# Mutating a minibinder against a YlbF family regulator

The target was a YlbF family regulator from a Clostridiales bacterium. Its binding site lay mostly on helices, with adjoining loops, and mixed polar and hydrophobic side chains.

Target sequence: MAEDMIEMATQRLAAAIRESEEYILYSSLREAVMSDDTNRALLKEYQKAQTALQMTAMAGKQADEDAVQRFSQLSSLLYLNNEVAQYLLAQLRMQKLAGDVFGRLAAAAGLEFDLPGM

Starting 68-residue minibinder: MNEKDNETIDLIKVLLPKLKRKKKSSSLAAKIEAKILYPQILDLIGILLASDDPEARKEAKKFLKKLQ

Predicted starting complex, target first:
């Protein structure tokens, strides 16, 4: 069946991604960072500060000075550990890889749809 | 400024205009890309804010204002 073939191809692609140098580095750094309770807690607070800034920008509003200050403070604390900076850069590379894969898949499959206007 | 700081600045200079273009598009794909790009740019700004170089930190503050 076509759905079985697509599922099998999807699993092969996922395996190739997991075998990539980008994924292996990202996975190793994630484990190292996440094994430290302080890094996990700090990263969680940092991500909350990111989300607050993003939600304000999506609403078309200017960021609160307190929100900017908190993001800056958390960034300074978080990136004292160079391994955390390496982890987030590796995550960026993985996100780029995933985006490139999705783009190539869409092109190869002829999935260049015009989406309805918003 | 060290090599990491310069590379981080260069990457922000590439991604920030890309985010601004994606935010103005009505395309669903562009909206999804903007949602992904925003925290990526914030991560880079955050790394730059933590730099030992005061000029790198100054650039980070400029980028943060441009992001708004």
């Amino acid at each position: 069946m076509a759905e079985d073939m697509i599922e099998m191809a999807t699993q092969r692609l996922a395996a190739a991604i997991r075998e990539s140098e980008e994924y292996i580095l990202y996975s190793s750094l994630r484990e190292a960072v996440m094994s430290d309770d302080t890094n996990r807690a700090l990263l969680k607070e940092y991500q909350k500060a990111q989300t607050a800034l993003q939600m304000t920008a999506m609403a078309g509003k200017q960021a609160d000075e307190d929100a900017v200050q908190r993001f800056s403070q958390l960034s300074s604390l978080l990136y004292l550990n160079n391994e955390v900076a390496q982890y987030l850069l590796a995550q960026l590379r993985m996100q780029k890889l995933a985006g490139d894969v999705f783009g190539r898949l869409a092109a190869a499959a002829g999935l260049e749809f015009d989406l309805p206007g918003m | 400024m060290n090599e990491k700081d310069n590379e981080t600045i260069d990457l922000i200079k590439v991604l920030l205009p890309k985010l601004k273009r994606k935010k103005k598009s009505s395309s669903l794909a562009a909206k999804i890309e903007a949602k992904i790009l925003y925290p990526q740019i914030l991560d880079l700004i955050g790394i730059l804010l933590a730099s030992d170089d005061p000029e790198a930190r100054k650039e980070a503050k400029k980028f943060l204002k441009k992001l708004q």

All structures and binding effects described here were computed, not measured. Each round mutated the working design, the best one so far.

## Round 1: Y38L and L49F

On binder helix 2, Tyr38 rested against target Gln54 and Ala57, and Leu49 against target Phe71 and Ser72. Mutating both brought a predicted gain, and the pair entered the working design.

The pose shifted. Both positions kept their partners, Leu38 also reached target Met58, and binder Lys23 gained a hydrogen bond to the target's Ala57 backbone. Leucine may have suited the methionine, or phenylalanine its aromatic neighbour, but neither effect was isolated.

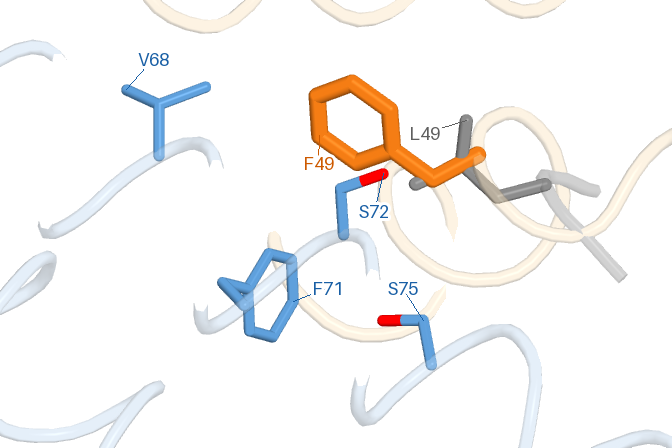
Binder L49F beside target Phe71 and Ser72, with the old side chain gray, the new one orange and target residues blue. Throughout, dashed lines are the polar contacts of just the one model drawn; the text follows the consensus of the predictions, so the two can differ.

## Round 2: L38A

Binder Leu38, lying across target Gln54, Ala57 and Met58, was shortened to alanine. Predicted affinity decreased, so leucine stayed. Of those partners, Ala38 kept only Gln54, suggesting that a methyl group was too small to cover the patch.

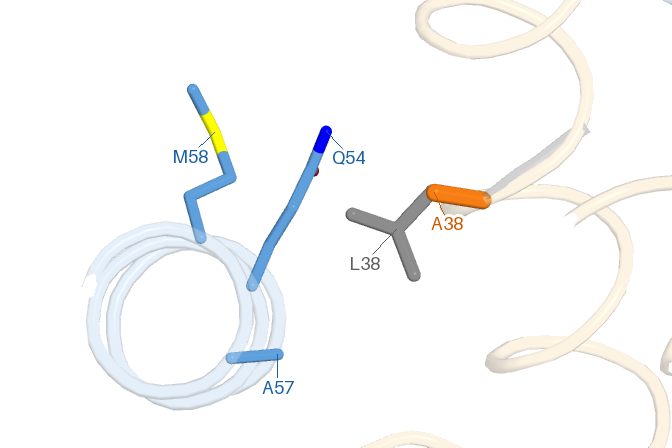
Binder L38A with target Gln54, Ala57 and Met58.

## Round 3: L28F, Q40V, F49L and A50L

In binder helix 2, Leu28 nestled among target Ala106, Leu111, Phe113 and Leu115. Binder Gln40 met target Leu92, Phe49 met target Phe71 and Ser72, and Ala50 met target Tyr79.

The combination caused a large predicted loss and was dropped. No reliable binding arrangement emerged, leaving no contacts to explain it.

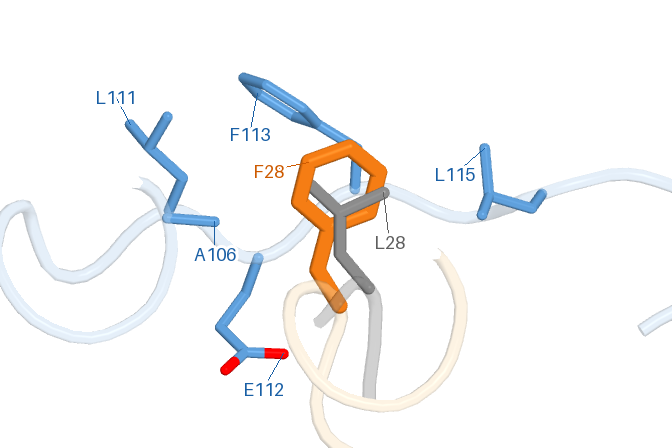
Binder L28F among target Ala106, Leu111, Phe113 and Leu115.

## Round 4: K23I, E33Q, L42M and I47V

Lys23, in binder helix 1, hydrogen-bonded to the target's Ala57 backbone. In binder helix 2, Glu33 had no stable partner, Leu42 contacted target Gln50, Leu53 and Gln54, and Ile47 contacted target Tyr79.

This variant was predicted to bind much more weakly and was discarded. Ile23 lay against target Met58, Gln33 grazed target Asp114, Met42 added target Phe71, and Val47 kept its partner. Losing the lysine's hydrogen bond may have contributed.

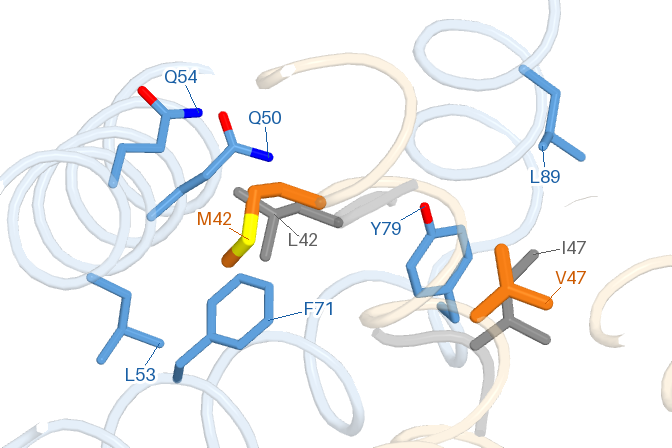
Binder L42M and I47V with target Gln50, Leu53, Gln54, Phe71 and Tyr79.

## Round 5: I36Q

Ile36, in binder helix 2, sat over target Gly99. Glutamine was predicted to be tolerated, making little difference, and was not adopted. The pose moved and Gln36 found no lasting partner, so the isoleucine's contact appeared dispensable here.

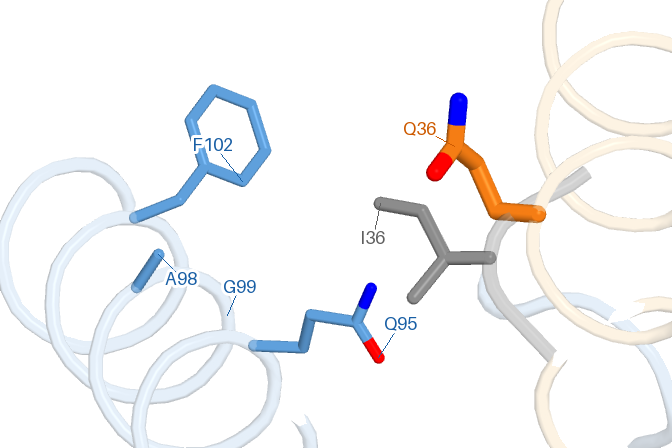
Binder I36Q near target Gln95, Gly99 and Phe102.

## Round 6: S27N, I36L, D43F and K65V

Asp43, in binder helix 2, hydrogen-bonded to target Tyr46 and Gln50 and leaned on target Leu88 and Leu92. Binder Ile36 covered target Gly99, loop residue Ser27 brushed target Glu112, and Lys65 in helix 3 brushed target Gln62.

Predicted affinity decreased sharply, and nothing was kept. Phe43 lay among target leucines and Leu36 met target Gln95, while binder Asn27 and Val65 had no steady partners. The added hydrophobic packing may not have repaid the lost hydrogen bonds.

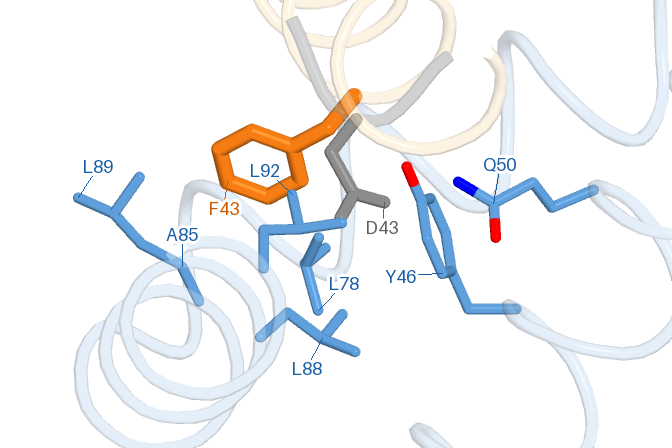
Binder D43F with target Tyr46, Gln50, Leu78, Leu88, Leu89 and Leu92.

## Round 7: L38H, G46A, L64F and L67F

Binder Leu38 covered target Gln54, Ala57 and Met58, while Gly46, on the same helix, skimmed target Phe71, Ser75 and Tyr79. In binder helix 3, Leu64 met target Val68 and Leu67 grazed target Ala57.

The set was predicted to be severely damaging and was rejected. The binder could not be placed with confidence, so crowding by larger side chains was only a possibility.

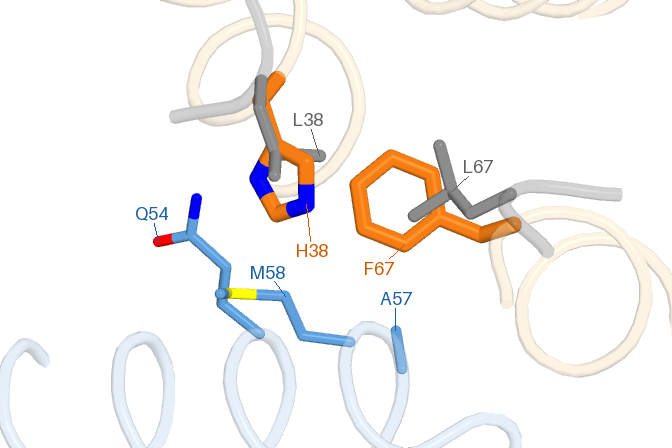
Binder L38H and L67F near target Gln54, Ala57 and Met58.

## Round 8: S27E, L28V, Q40T and D43W

Binder Ser27 brushed target Glu112, and Leu28 occupied the hydrophobic patch around target Phe113. Binder Gln40 touched target Leu92, and Asp43 bonded to target Tyr46 and Gln50.

A large predicted loss left the working design unchanged. Tryptophan may have been too bulky to replace aspartate, but there was no dependable model of the complex to check.

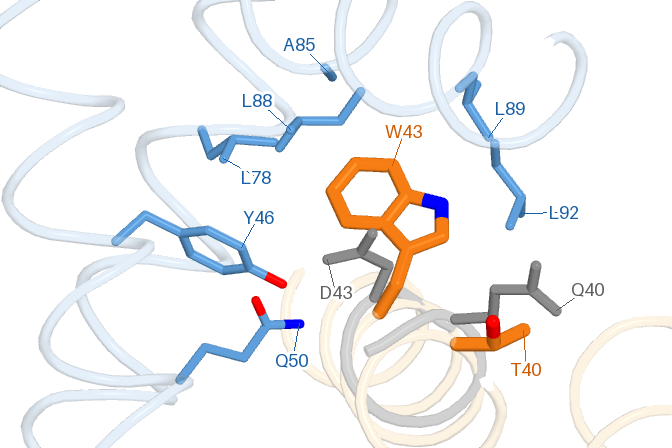
Binder D43W and Q40T with target Tyr46, Gln50, Leu88 and Leu92.

## Round 9: D43I, F49Y, A50Y and L64V

Binder Asp43 still bonded to target Tyr46 and Gln50. Binder Phe49 adjoined target Phe71 and Ser72, Ala50 faced target Tyr79, and Leu64 met target Val68.

Predicted to bind far more weakly, the variant was set aside. Its placement was too uncertain to reveal why. Again a hydrophobic residue at binder position 43 accompanied a loss, though never as the sole mutation.

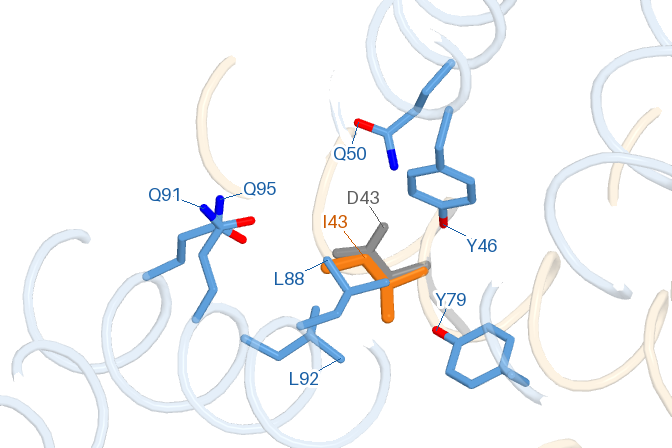
Binder D43I, overlaid on the earlier design's pose, near target Tyr46, Gln50 and Leu92.

## Round 10: L28F

Binder Leu28, against target Ala106, Leu111, Phe113 and Leu115, was now mutated alone. Predicted affinity increased, and Phe28 joined the working design.

It packed against target Phe113, and their backbones formed a hydrogen bond. Binder Glu33 also reached target Phe102. Aromatic pairing plausibly helped align the binder with the target loop. Round 3 had included this same mutation, showing how a losing combination can conceal a useful change.

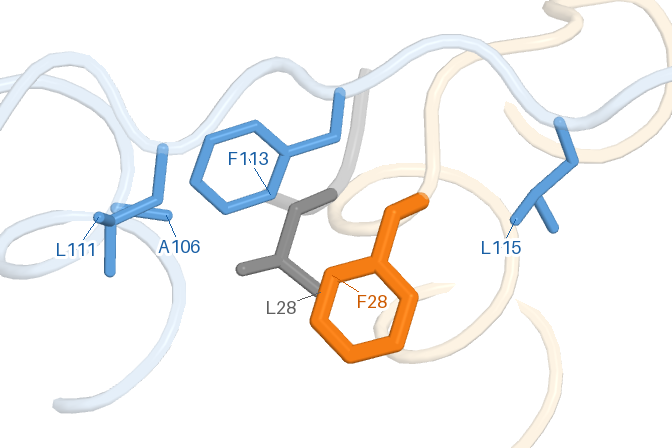
Binder L28F beside target Ala106, Leu111, Phe113 and Leu115.

## Round 11: K23L

Binder Lys23 donated a hydrogen bond to the target's Ala57 backbone. Leucine was predicted to be damaging, so lysine remained.

Leu23 settled on target Met58, the pose shifted, and contacts with target Phe102 and Phe113 were lost. Like isoleucine in round 4, leucine could not supply the side-chain hydrogen bond, which probably helped position the binder.

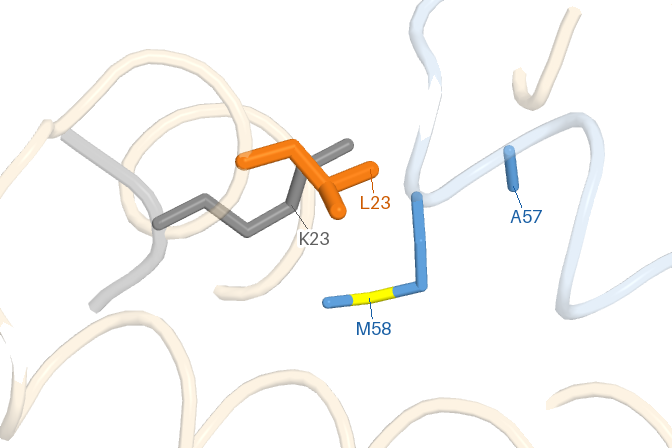
Binder K23L with target Ala57 and Met58.

## Round 12: A29L, K31E, A34S and L44M

Along binder helix 2, Ala29 contacted target Phe102 and Leu44 contacted target Leu92. Binder Lys31 only grazed target Leu115 and Met118, as Ala34 did target Met58.

The result was a large predicted loss, and all were dropped. Leu29 met target Phe113, which binder Phe28 no longer packed against, hinting at competition. Binder Glu31 and Ser34 lacked stable contacts, and Met44 scarcely reached target Leu92.

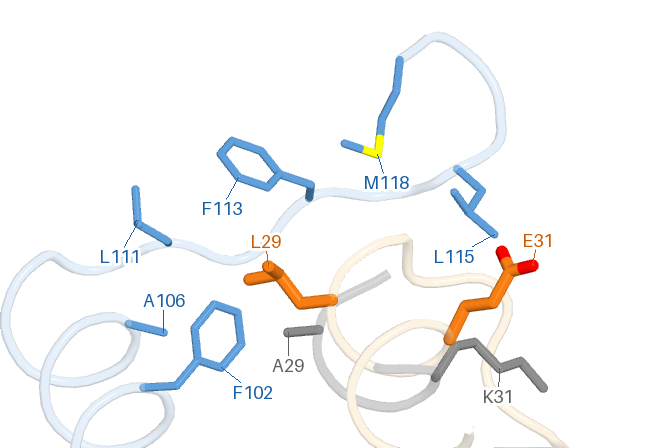
Binder A29L and K31E near target Phe102, Phe113, Leu115 and Met118.

## Round 13: S26G and K61R

Binder loop residue Ser26 shared a backbone hydrogen bond with target Leu115 and touched target Met118. Lys61, in binder helix 3, had no steady partner.

Predicted affinity was essentially unchanged, and the working design stood. Arg61 formed a salt bridge with target Glu65, while Gly26 merely brushed target Leu115. These effects may have cancelled, or both been small.

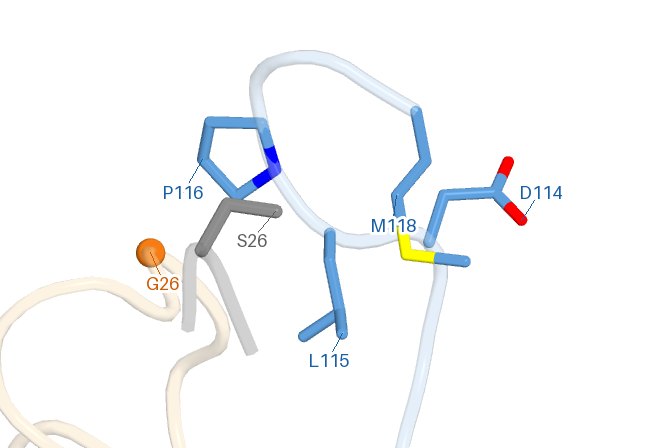
Binder S26G alongside target Leu115 and Met118.

## Round 14: I36K

Binder Ile36 now lay against target Gly99 and Phe102. Lysine was predicted to be strongly damaging and was rejected.

Lys36 held no stable contact, and binder Phe28, Ile32 and Glu33 lost packing against the target's phenylalanines. Since neutral glutamine had been tolerated, albeit in an earlier design, charge beside a hydrophobic surface was a likelier cause than the missing isoleucine.

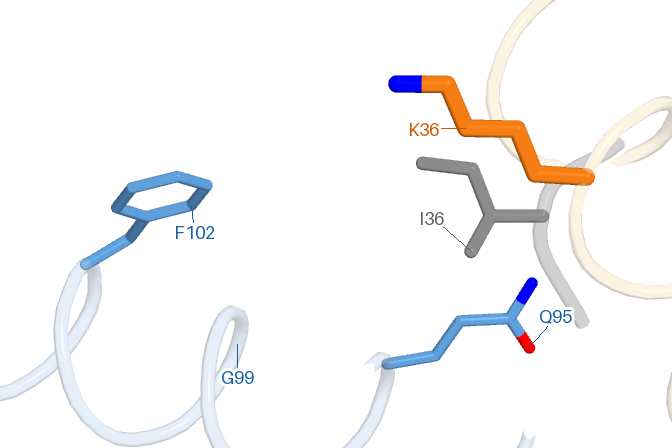
Binder I36K with target Gln95, Gly99 and Phe102.

## Round 15: S26Y, S27T, A29L and K35M

Binder Ser26 engaged target Leu115 and Met118, and Ser27 skimmed the target loop around Glu112. Binder Ala29 rested on target Phe102, and Lys35, in helix 2, grazed target Met58.

The variant was predicted to bind more weakly and was not kept. Binder Tyr26 preserved serine's contacts, Thr27 and Met35 touched only lightly, and Leu29 met target Ala106. As in round 12, binder Phe28 and Ile32 lost packing, suggesting that the shared A29L crowded them.

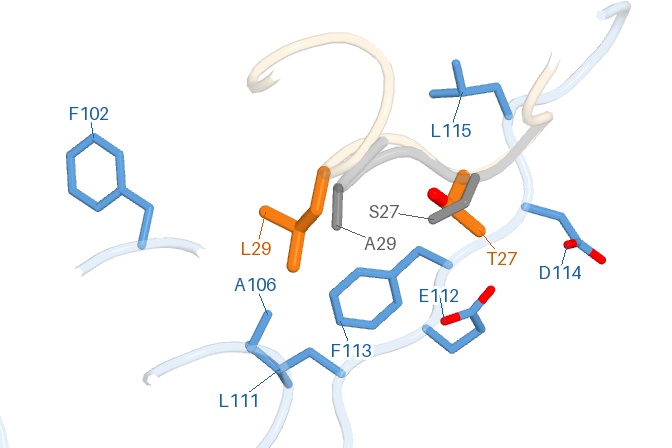
Binder S27T and A29L near target Phe102, Ala106, Glu112 and Phe113.

## Round 16: S26G, S27T, P39R and D43Q

Binder Ser26 bonded to the target's Leu115 backbone, and Ser27 skimmed the same loop. In binder helix 2, Pro39 touched target Gln54, and Asp43 bonded to target Tyr46 and Gln50.

Together the mutations were predicted to be advantageous, and all were adopted. Arg39 hydrogen-bonded to target Thr51 and Gln54, and Gln43 to target Gln91. Gly26 kept the backbone bond, Thr27 packed against target Glu112, and binder Phe28 and Ala29 gained backbone bonds to that glutamate. The extended polar network may explain the gain, though no mutation could be credited alone.

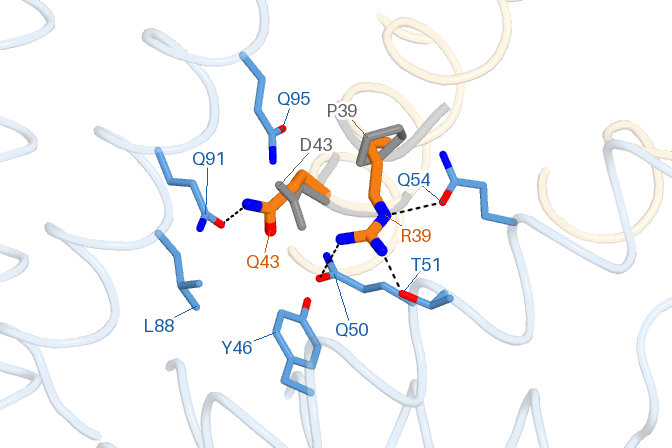
Binder D43Q and P39R with target Tyr46, Gln50, Thr51, Gln54 and Gln91.

## The design with S26G, S27T, L28F, Y38L, P39R, D43Q and L49F

Round 16 gave the best design overall, confidently modelled and predicted to bind far more tightly than the start.

Final sequence: MNEKDNETIDLIKVLLPKLKRKKKSGTFAAKIEAKILLRQILQLIGILFASDDPEARKEAKKFLKKLQ

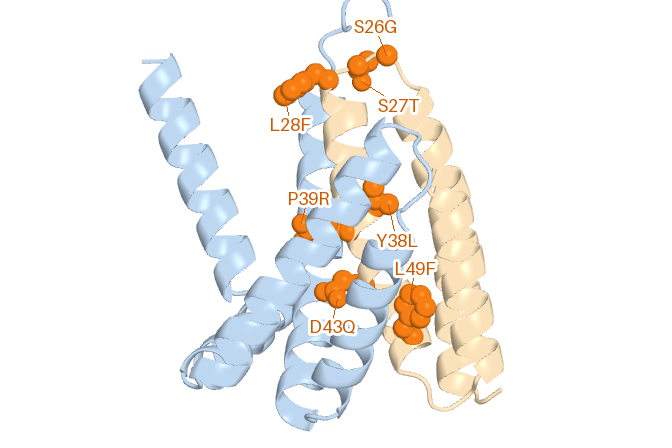
The final complex, with the target pale blue, the binder pale orange and side chains differing from the start as orange spheres.

## What the predictions favored

Binder helix 2 carried most of the interface. The predictions favored phenylalanine at binder position 28 against target Phe113, with positions 26, 28 and 29 pairing backbone to backbone with the target loop. They preferred leucine to alanine at binder position 38, and a hydrogen-bonding lysine at 23. Supported only in combinations were binder Phe49 beside target Phe71, and long polar side chains at binder positions 39 and 43 facing target glutamines.

The predictions argued against lysine at binder position 36 and aliphatic replacements at 23. Less certainly, they favored keeping binder position 29 small and avoiding hydrophobic side chains at 43.